# Fitting a Nanobody to a Charged Helical Surface

This site on a putative bacterial pterin-4-alpha-carbinolamine dehydratase mixes acidic and basic side chains with small nonpolar patches, mostly on helices. A binder must cover those patches while compensating nearby charges for the water they lose.

Target: MTTLAEHTCEPCSSNAQPMSKDEAQEQLKSLSQWQIVEHDGIMKLSRSFTFSDFASALAFTQRVGDVAEQAGHHPVITTEWGKTTVTWWSHAIKGLHRNDFILAARTDEVVE

Starting nanobody: QVQLVETGGGLVQPGGSLRLSCTASGFTYEIRLMRWVRQAPGKGLEWLSGIFIVLGLTTYADSVKGRFTISRDNAKNTLYLQMNSLQPDDTAVYFCAARTVRLNEDGNTESYKRYWGQGTQVTVSS

The two are predicted to dock like this:
Amino acid sequence: MTTLAEHTCEPCSSNAQPMSKDEAQEQLKSLSQWQIVEHDGIMKLSRSFTFSDFASALAFTQRVGDVAEQAGHHPVITTEWGKTTVTWWSHAIKGLHRNDFILAARTDEVVE
Amino acid sequence: QVQLVETGGGLVQPGGSLRLSCTASGFTYEIRLMRWVRQAPGKGLEWLSGIFIVLGLTTYADSVKGRFTISRDNAKNTLYLQMNSLQPDDTAVYFCAARTVRLNEDGNTESYKRYWGQGTQVTVSS
């Protein structure tokens, strides 16, 4: 049995349709501590991670950056003292794609 | 019997090289992170390098970056640390560490568990 983080991301063209709310909520069951948020009508997948200091939060940010570079798909990352927030969505389709859920699971893999 | 067994330590002259090995056996839960950590005489633990296994992502402490290389042979379930340009202040006991994940029925992480090897001595001296 493969975990979601082990799945291969698919190419995402600008012609792909974003996931419906029902599809995104069903896929969310494969993640813990992530939530679906909506900004300006765009569904996004977000989680905050807590650390003991800014240096630890920044080191985690770098590891998420490496995940994104490996995948060729990039999140918004906000780093502050003791906290890093990671938000995935697919800009080209203005919504969520299955790849965003795979990358959320991969983000969880690089927590120390 | 869950075990991490380190080998490859020894005495080496300054500027020399060693390769450490750590063989993992007896694990029933998936290993998701492996690390090398050292303890010099009279000092605390110093994290050196790690590998996040699902992604193959490696990390290094600044003190060893460029001199040490972490790698893993999945088929042999063995972690390696190639150490080059060794200096006397690299003298320490080197430990292998692993972290496993336990999943619940829904496939979400229930807990983590950490394991340590016994360590192998590396001495860099003229």
């Amino acid at each position: 049995m493969t975990t979601l983080a082990e799945h291969t991301c698919e190419p995402c063209s600008s012609n792909a349709q974003p996931m419906s709310k029902d599809e995104a909520q069903e896929q969310l069951k494969s993640l813990s501590q992530w939530q679906i948020v909506e900004h300006d009508g765009i569904m996004k997948l977000s989680r905050s991670f807590t650390f003991s200091d800014f240096a630890s939060a920044l080191a985690f940010t770098q590891r998420v950056g490496d995940v994104a570079e490996q995948a060729g798909h990039h999140p918004v990352i906000t780093t502050e003292w003791g906290k890093t927030t990671v938000t995935w969505w697919s800009h080209a389709i203005k919504g969520l794609h299955r790849n965003d859920f795979i990358l959320a699971a991969r983000t969880d893999e690089v927590v120390e | 019997q869950v075990q991490l067994v380190e080998t490859g330590g020894g005495l080496v002259q300054p500027g020399g090289s060693l390769r450490l090995s750590c063989t993992a056996s007896g694990f029933t839960y998936e290993i998701r992170l492996m690390r090398w950590v050292r303890q010099a005489p009279g000092k605390g633990l110093e994290w050196l390098s790690g590998i996040f296994i699902v992604l193959g992502l490696t990390t290094y402490a600044d003190s060893v970056k460029g001199r040490f290389t972490i790698s893993r042979d999945n088929a042999k379930n063995t972690l390696y640390l190639q150490m080059n340009s060794l200096q006397p202040d690299d003298t320490a006991v080197y430990f292998c560490a692993a972290r496993t994940v336990r999943l619940n029925e829904d496939g979400n992480t229930e807990s983590y568990k950490r394991y340590w090897g016994q360590g192998t001595q590396v001495t860099v001296s003229s």

All structures and outcomes here are computed, not measured. Numbering is sequential along each chain, with no antibody scheme. Each variant changes the running best binder, which is replaced only when a variant improves on it.

## Variant 1

L33Y and D106Y alter residues without steady contacts, while F52Y alters a CDR2 ring resting against target R63, V110 and E112. This binder should bind about as avidly as the start, which stays. Y52 hydrogen-bonds to target R63 and E112, Y33 bonds to target E112, and Y106 meets target K29. The added contacts bring no evident net gain.

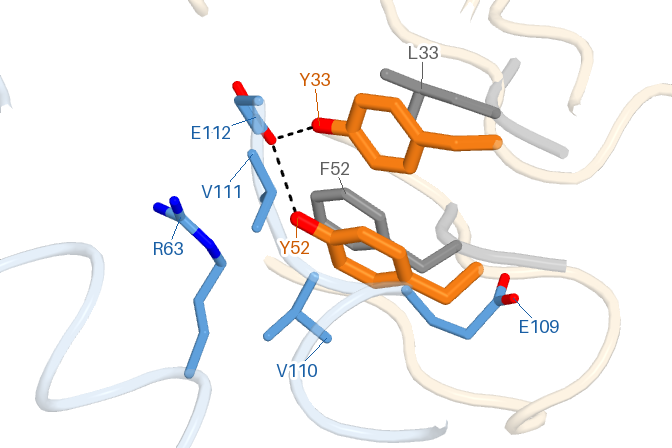
F52Y and L33Y near target R63 and E109 to E112, with old side chains gray, new ones orange and target residues blue. Throughout, dashed lines are the polar contacts of just the one model drawn; the text goes by what most predictions agree on, which may be fewer bonds.

## Variant 2

L57V shortens a CDR2 residue touching target R63 and D66, and L103Y enlarges a CDR3 residue grazing target T3. Note that predicted affinity falls sharply. No reliable pose emerges, and either change could be responsible.

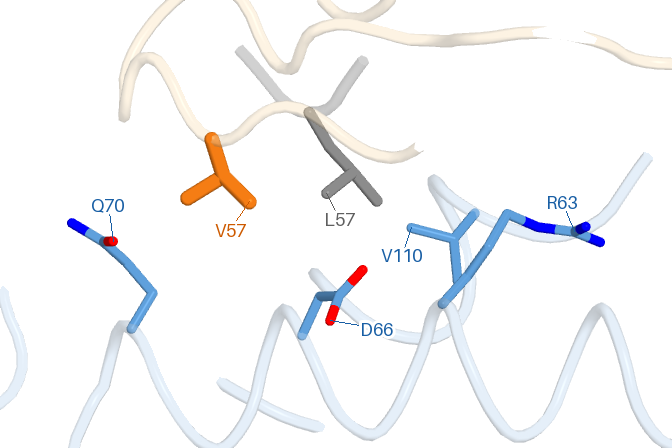
L57V near target R63, D66, Q70 and V110.

## Variant 3

F52R puts a positive charge where the ring meets target R63, V110 and E112. Think of it as a large predicted downgrade. The binder cannot be placed confidently; lost ring packing and repulsion from target R63 are plausible causes.

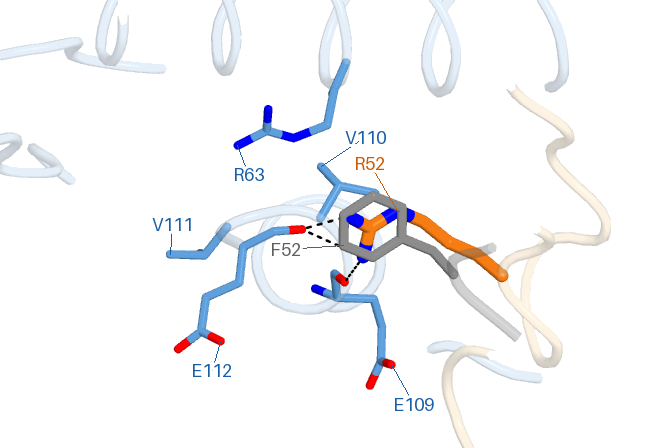
F52R near target R63, V110 and E112.

## Variant 4

R32Y replaces the CDR1 arginine salt-bridged to target E109, alongside F52Y by target R63 and L103I by target T3. The prediction is a far worse binder, with no dependable pose. Since variant 1 tolerates F52Y, suspicion falls on the other changes, especially the lost charge.

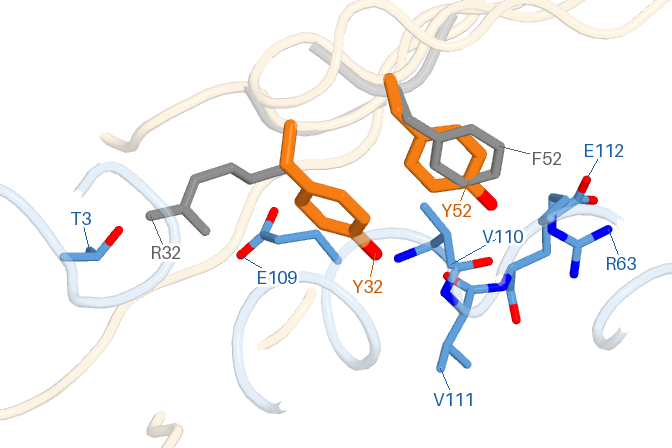
F52Y and R32Y, laid onto the earlier pose, near target T3, R63 and E109.

## Variant 5

F52Y, at the ring beside target R63, joins Y112R and R114Y, at CDR3 positions lacking steady contacts. Carrying these, the binder forms a stronger predicted interaction and becomes the running best.

Y52 hydrogen-bonds to target R63 and E112 and lies against target E109 and V110, while binder N108 gains hydrogen bonds to target S32. A ring with a polar tip suits such mixed surroundings. Yet variant 1 makes the same tyrosine bonds without benefit, so the CDR3 changes may contribute indirectly.

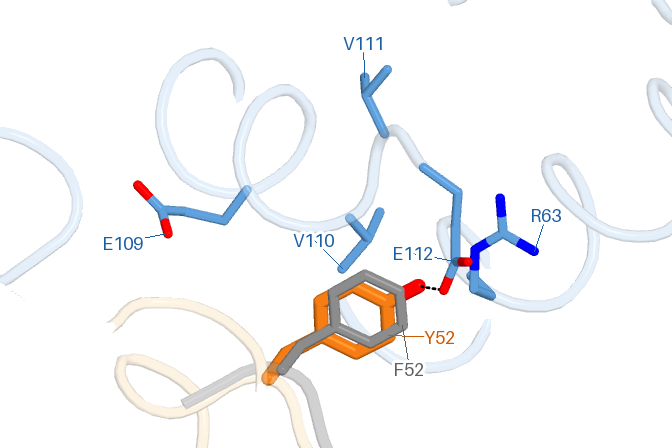
F52Y near target R63, E109, V110 and E112.

## Variant 6

R32N, L55E and N108G alter, respectively, the bridge to target E109, the leucine against target R106, and the asparagine bonded to target K29 and S32. Should they be adopted, the expected hold is far weaker. No pose is trustworthy, perhaps because three anchors change together.

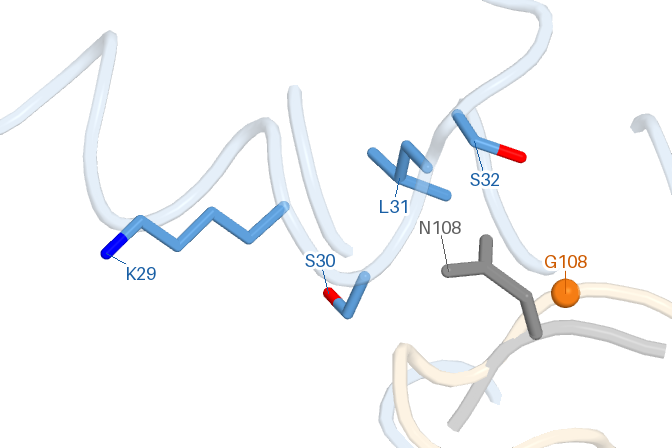
N108G, laid onto the earlier pose, near target K29 to S32.

## Variant 7

Y52F removes the hydroxyl bonded to target R63 and E112. R99K alters a partner of the target V111 backbone, and G107N a glycine skimming target S30. This binder is predicted to bind less avidly than the running best. K99 keeps the backbone bond, N107 finds no steady partner, and F52 only packs, so the missing hydroxyl is a reasonable suspect.

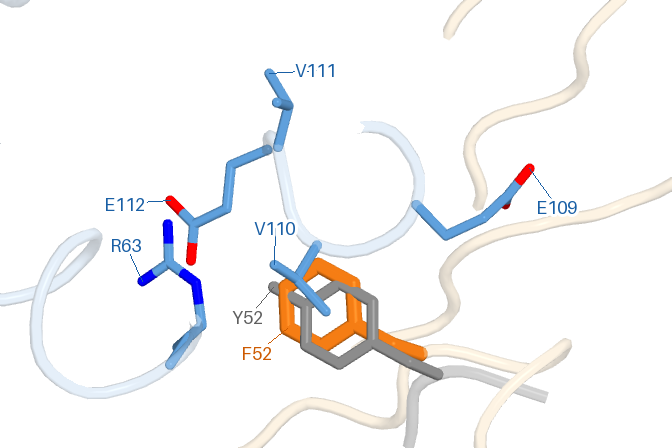
Y52F near target R63, V110 and E112.

## Variant 8

R99G and N108R replace CDR3 residues bonded to the target backbone, the first at V111 and the second at K29 and S32. Note the steep drop in computed affinity. The pose is unresolved; glycine may loosen the loop, or arginine may crowd the asparagine's niche.

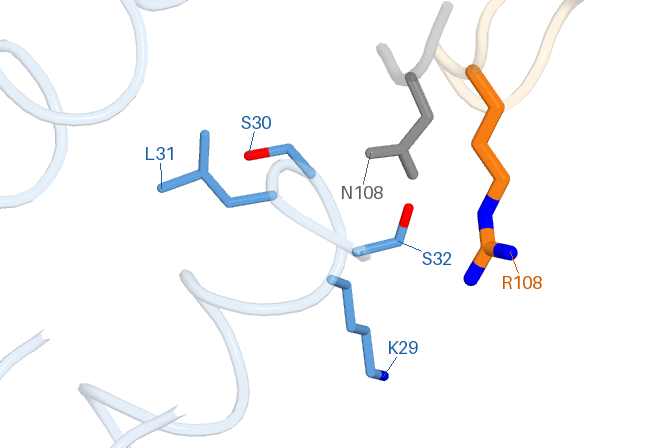
N108R, laid onto the earlier pose, near target K29 to S32.

## Variant 9

L103F alone replaces the leucine against target T3. Think of it as a predicted upgrade, and the new running best. F103 keeps that contact, while binder R32 gains a hydrogen bond to target T3 and a salt bridge to target E6. The broader ring may help position the arginine.

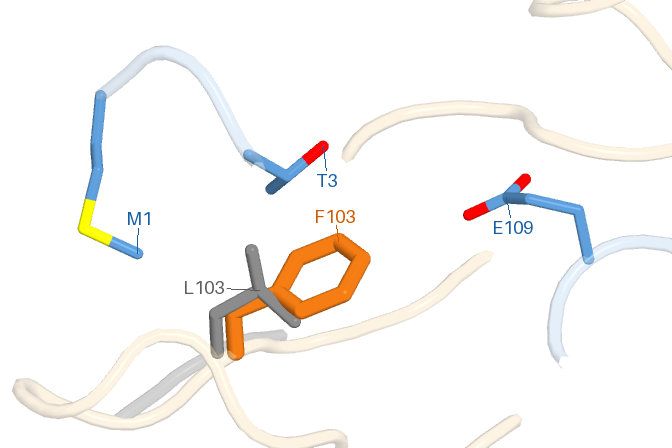
L103F near target M1, T3 and E109.

## Variant 10

G56R replaces a glycine brushing target Q70, and F103M replaces the ring on target T3. The modelled result is a worse binder. R56 makes a backbone hydrogen bond to target Q70, but M103 scarcely reaches target T3 and R32 loses both recent bonds. Flexible methionine may give poorer support than the ring.

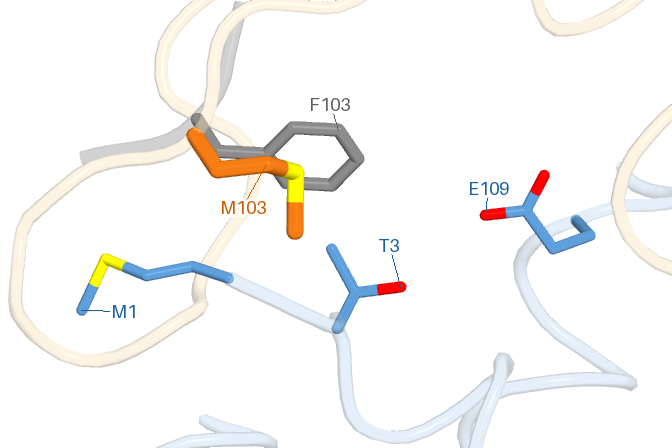
F103M near target M1, T3 and E109.

## Variant 11

Y52A, L55R and N108Q alter the partners of target R63, R106 and S32, respectively. Carrying them, the binder forms a much weaker predicted interaction, with no convincing pose. Removing the ring, pairing positive charges and lengthening the amide could each contribute.

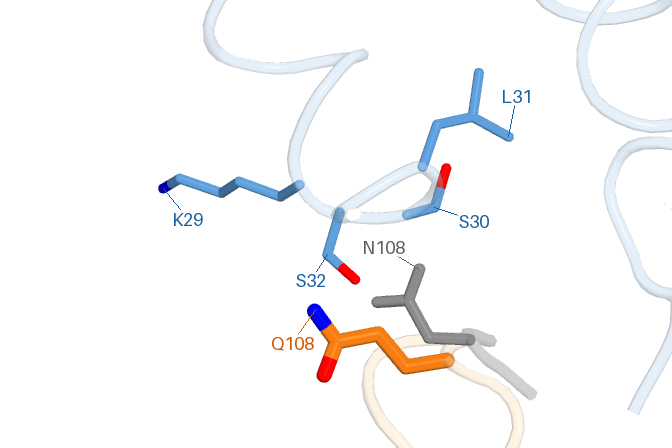
N108Q, laid onto the earlier pose, near target K29 to S32.

## Variant 12

Y52H shrinks the ring that touches target R63, E109, V110 and E112. Should it be adopted, the target is expected to be held far more weakly. H52 bonds to and rests on target E109 alone. Histidine seems too short to span the tyrosine's partners.

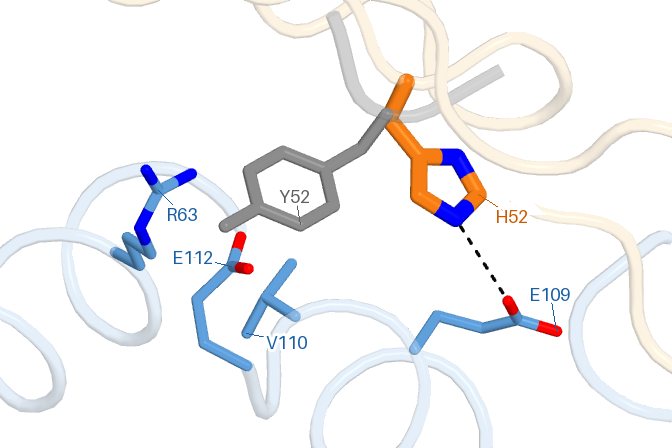
Y52H near target R63, E109, V110 and E112.

## Variant 13

R32G deletes the side chain linking target T3, E6 and E109. This binder is predicted to bind far less avidly. Its pose shifts, leaving G32 in faint contact with target K29 and S30. This single change suggests that the arginine helps orient the whole binder.

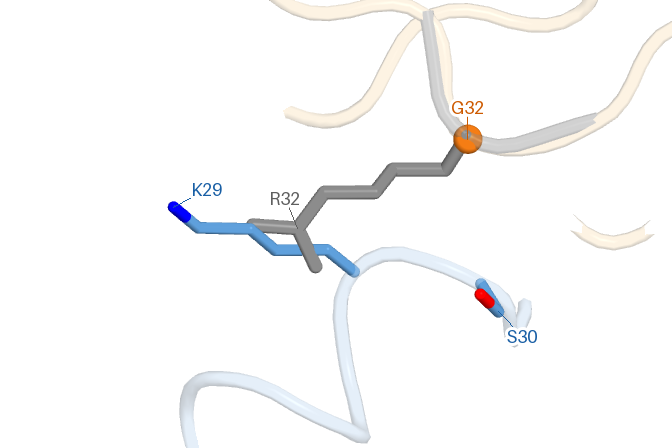
R32G near target K29 and S30, with the old binder laid onto the new pose.

## Variant 14

L55I reshapes the residue contacting target Q70 and R106, and F103L restores leucine beside target T3. Note that predicted affinity weakens. I55 keeps its contacts, but L103 only grazes the target and R32 loses target T3 and E6. This echoes variant 10 and points toward the lost ring.

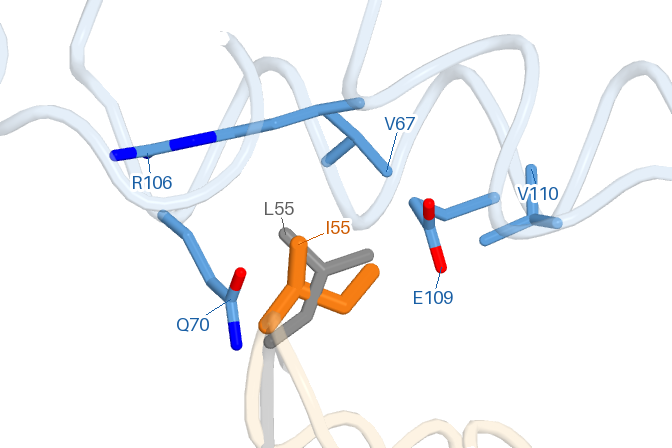
L55I near target V67, Q70 and R106.

## Variant 15

Y52L, L57I and N108P alter residues touching target R63, D66 and S32, respectively. Think of them as a severe downgrade to modelled binding. No credible pose remains. Leucine lacks the tyrosine's hydroxyl and proline cannot donate hydrogen bonds, which may explain the loss.

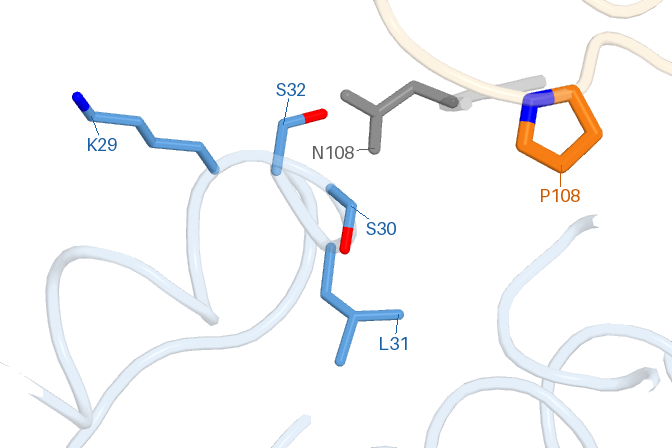
N108P, laid onto the earlier pose, near target K29 to S32.

## Variant 16

Y52F removes the hydroxyl serving target R63 and E112, while N108D replaces the amide bonded to the backbone of target K29, L31 and S32. The prediction is a much poorer binder.

F52 packs without hydrogen bonds, and D108 retains target S32 but loses all the backbone bonds. Although shaped like asparagine, aspartate has no side-chain donor to offer backbone carbonyls, which probably adds to the cost.

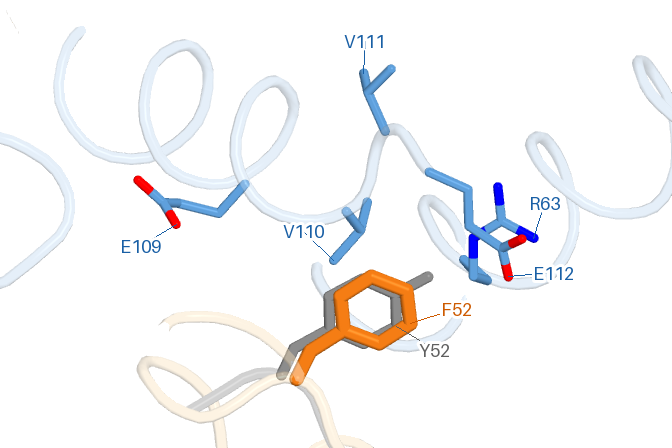
Y52F near target R63, V110 and E112.

## Variant 17

Y52H alters the ring spanning target R63 and E112, and R99E reverses the charge beside target V111. Carrying both, the binder forms a far weaker computed interaction, and its placement is uncertain. Y52H is already costly alone, and glutamate may also repel the target's acidic C-terminus.

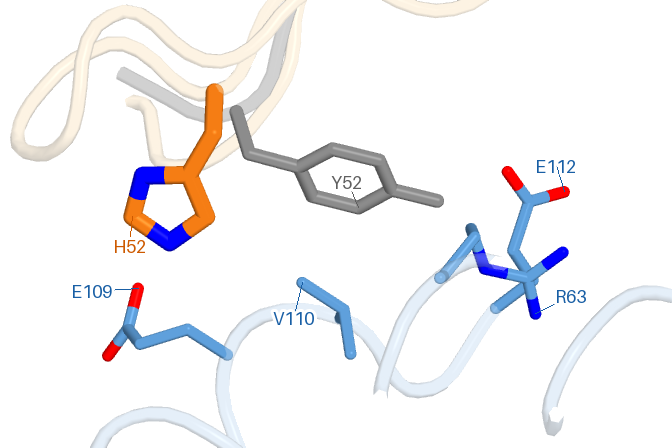
Y52H, laid onto the earlier pose, near target R63, E109 and E112.

## Variant 18

L33D alters a leucine grazing target E112, Y52N the ring on target R63, and L57H the leucine on target D66. Should these be adopted, the predicted hold is far weaker. No clear pose forms, possibly because polar replacements sacrifice nonpolar packing and set an acid beside an acid.

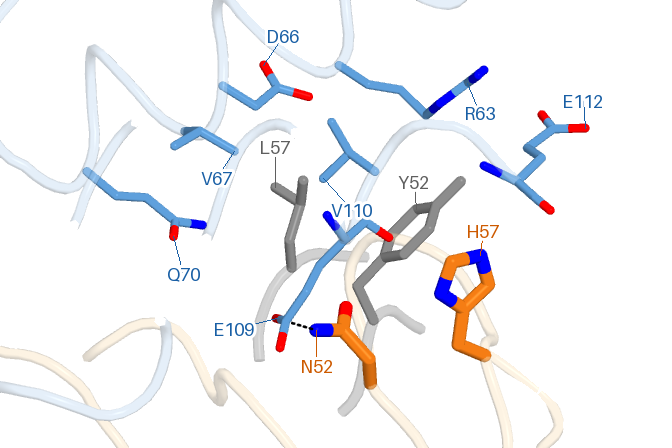
Y52N and L57H near target R63, D66, V110 and E112.

## Variant 19

L33Y replaces the leucine grazing target E112, and L55V shortens the residue contacting target Q70 and R106. This binder is expected to bind more avidly and becomes the running best. V55 keeps both contacts and adds target V67, while Y33 has no steady partner. Binder R35 and R99 lose their bonds to the target's C-terminal residues. Compact valine may fit more snugly, but neither change is tested alone.

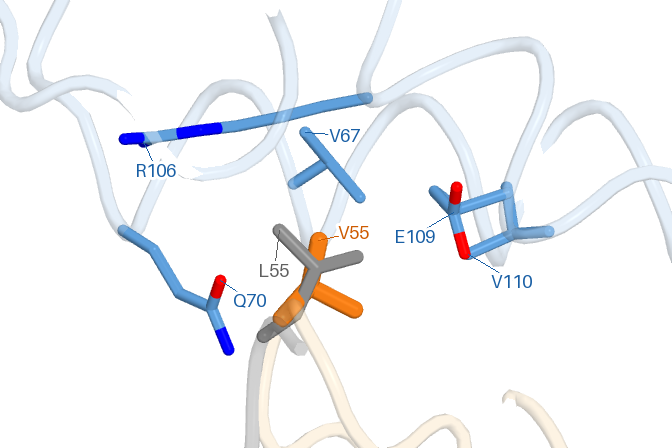
L55V near target V67, Q70 and R106.

## What this target wants

The overall best is variant 19, predicted to bind far better than the start and in a confident pose. It carries L33Y, F52Y, L55V, L103F, Y112R and R114Y.

Final nanobody: QVQLVETGGGLVQPGGSLRLSCTASGFTYEIRYMRWVRQAPGKGLEWLSGIYIVVGLTTYADSVKGRFTISRDNAKNTLYLQMNSLQPDDTAVYFCAARTVRFNEDGNTESRKYYWGQGTQVTVSS

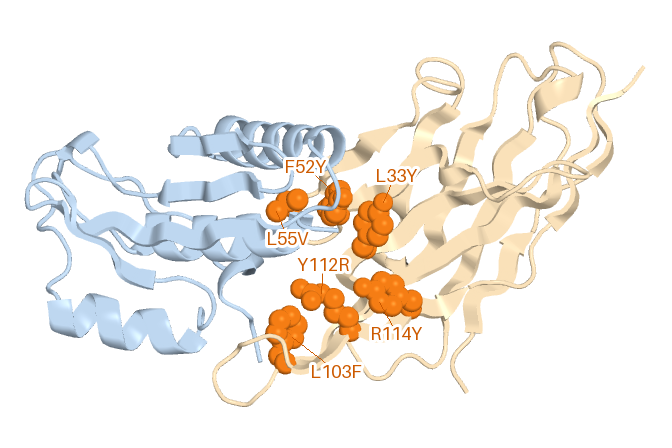
The final complex, with the target pale blue, the binder pale orange and side chains differing from the start as orange spheres.

The predictions favor arginine at binder position 32 to bridge target E6 and E109, supported by phenylalanine at 103 against target T3. At 52 they favor tyrosine, which combines ring packing with a hydrogen bond to target R63. On less direct evidence, they favor a compact nonpolar residue at 55, leucine at 57, and asparagine at 108 to bond with the target backbone.

They disfavor removing binder R32, or putting arginine or histidine at 52. Combined changes also caution against losing the ring at 103, placing a charge at 55, or replacing the amide at 108.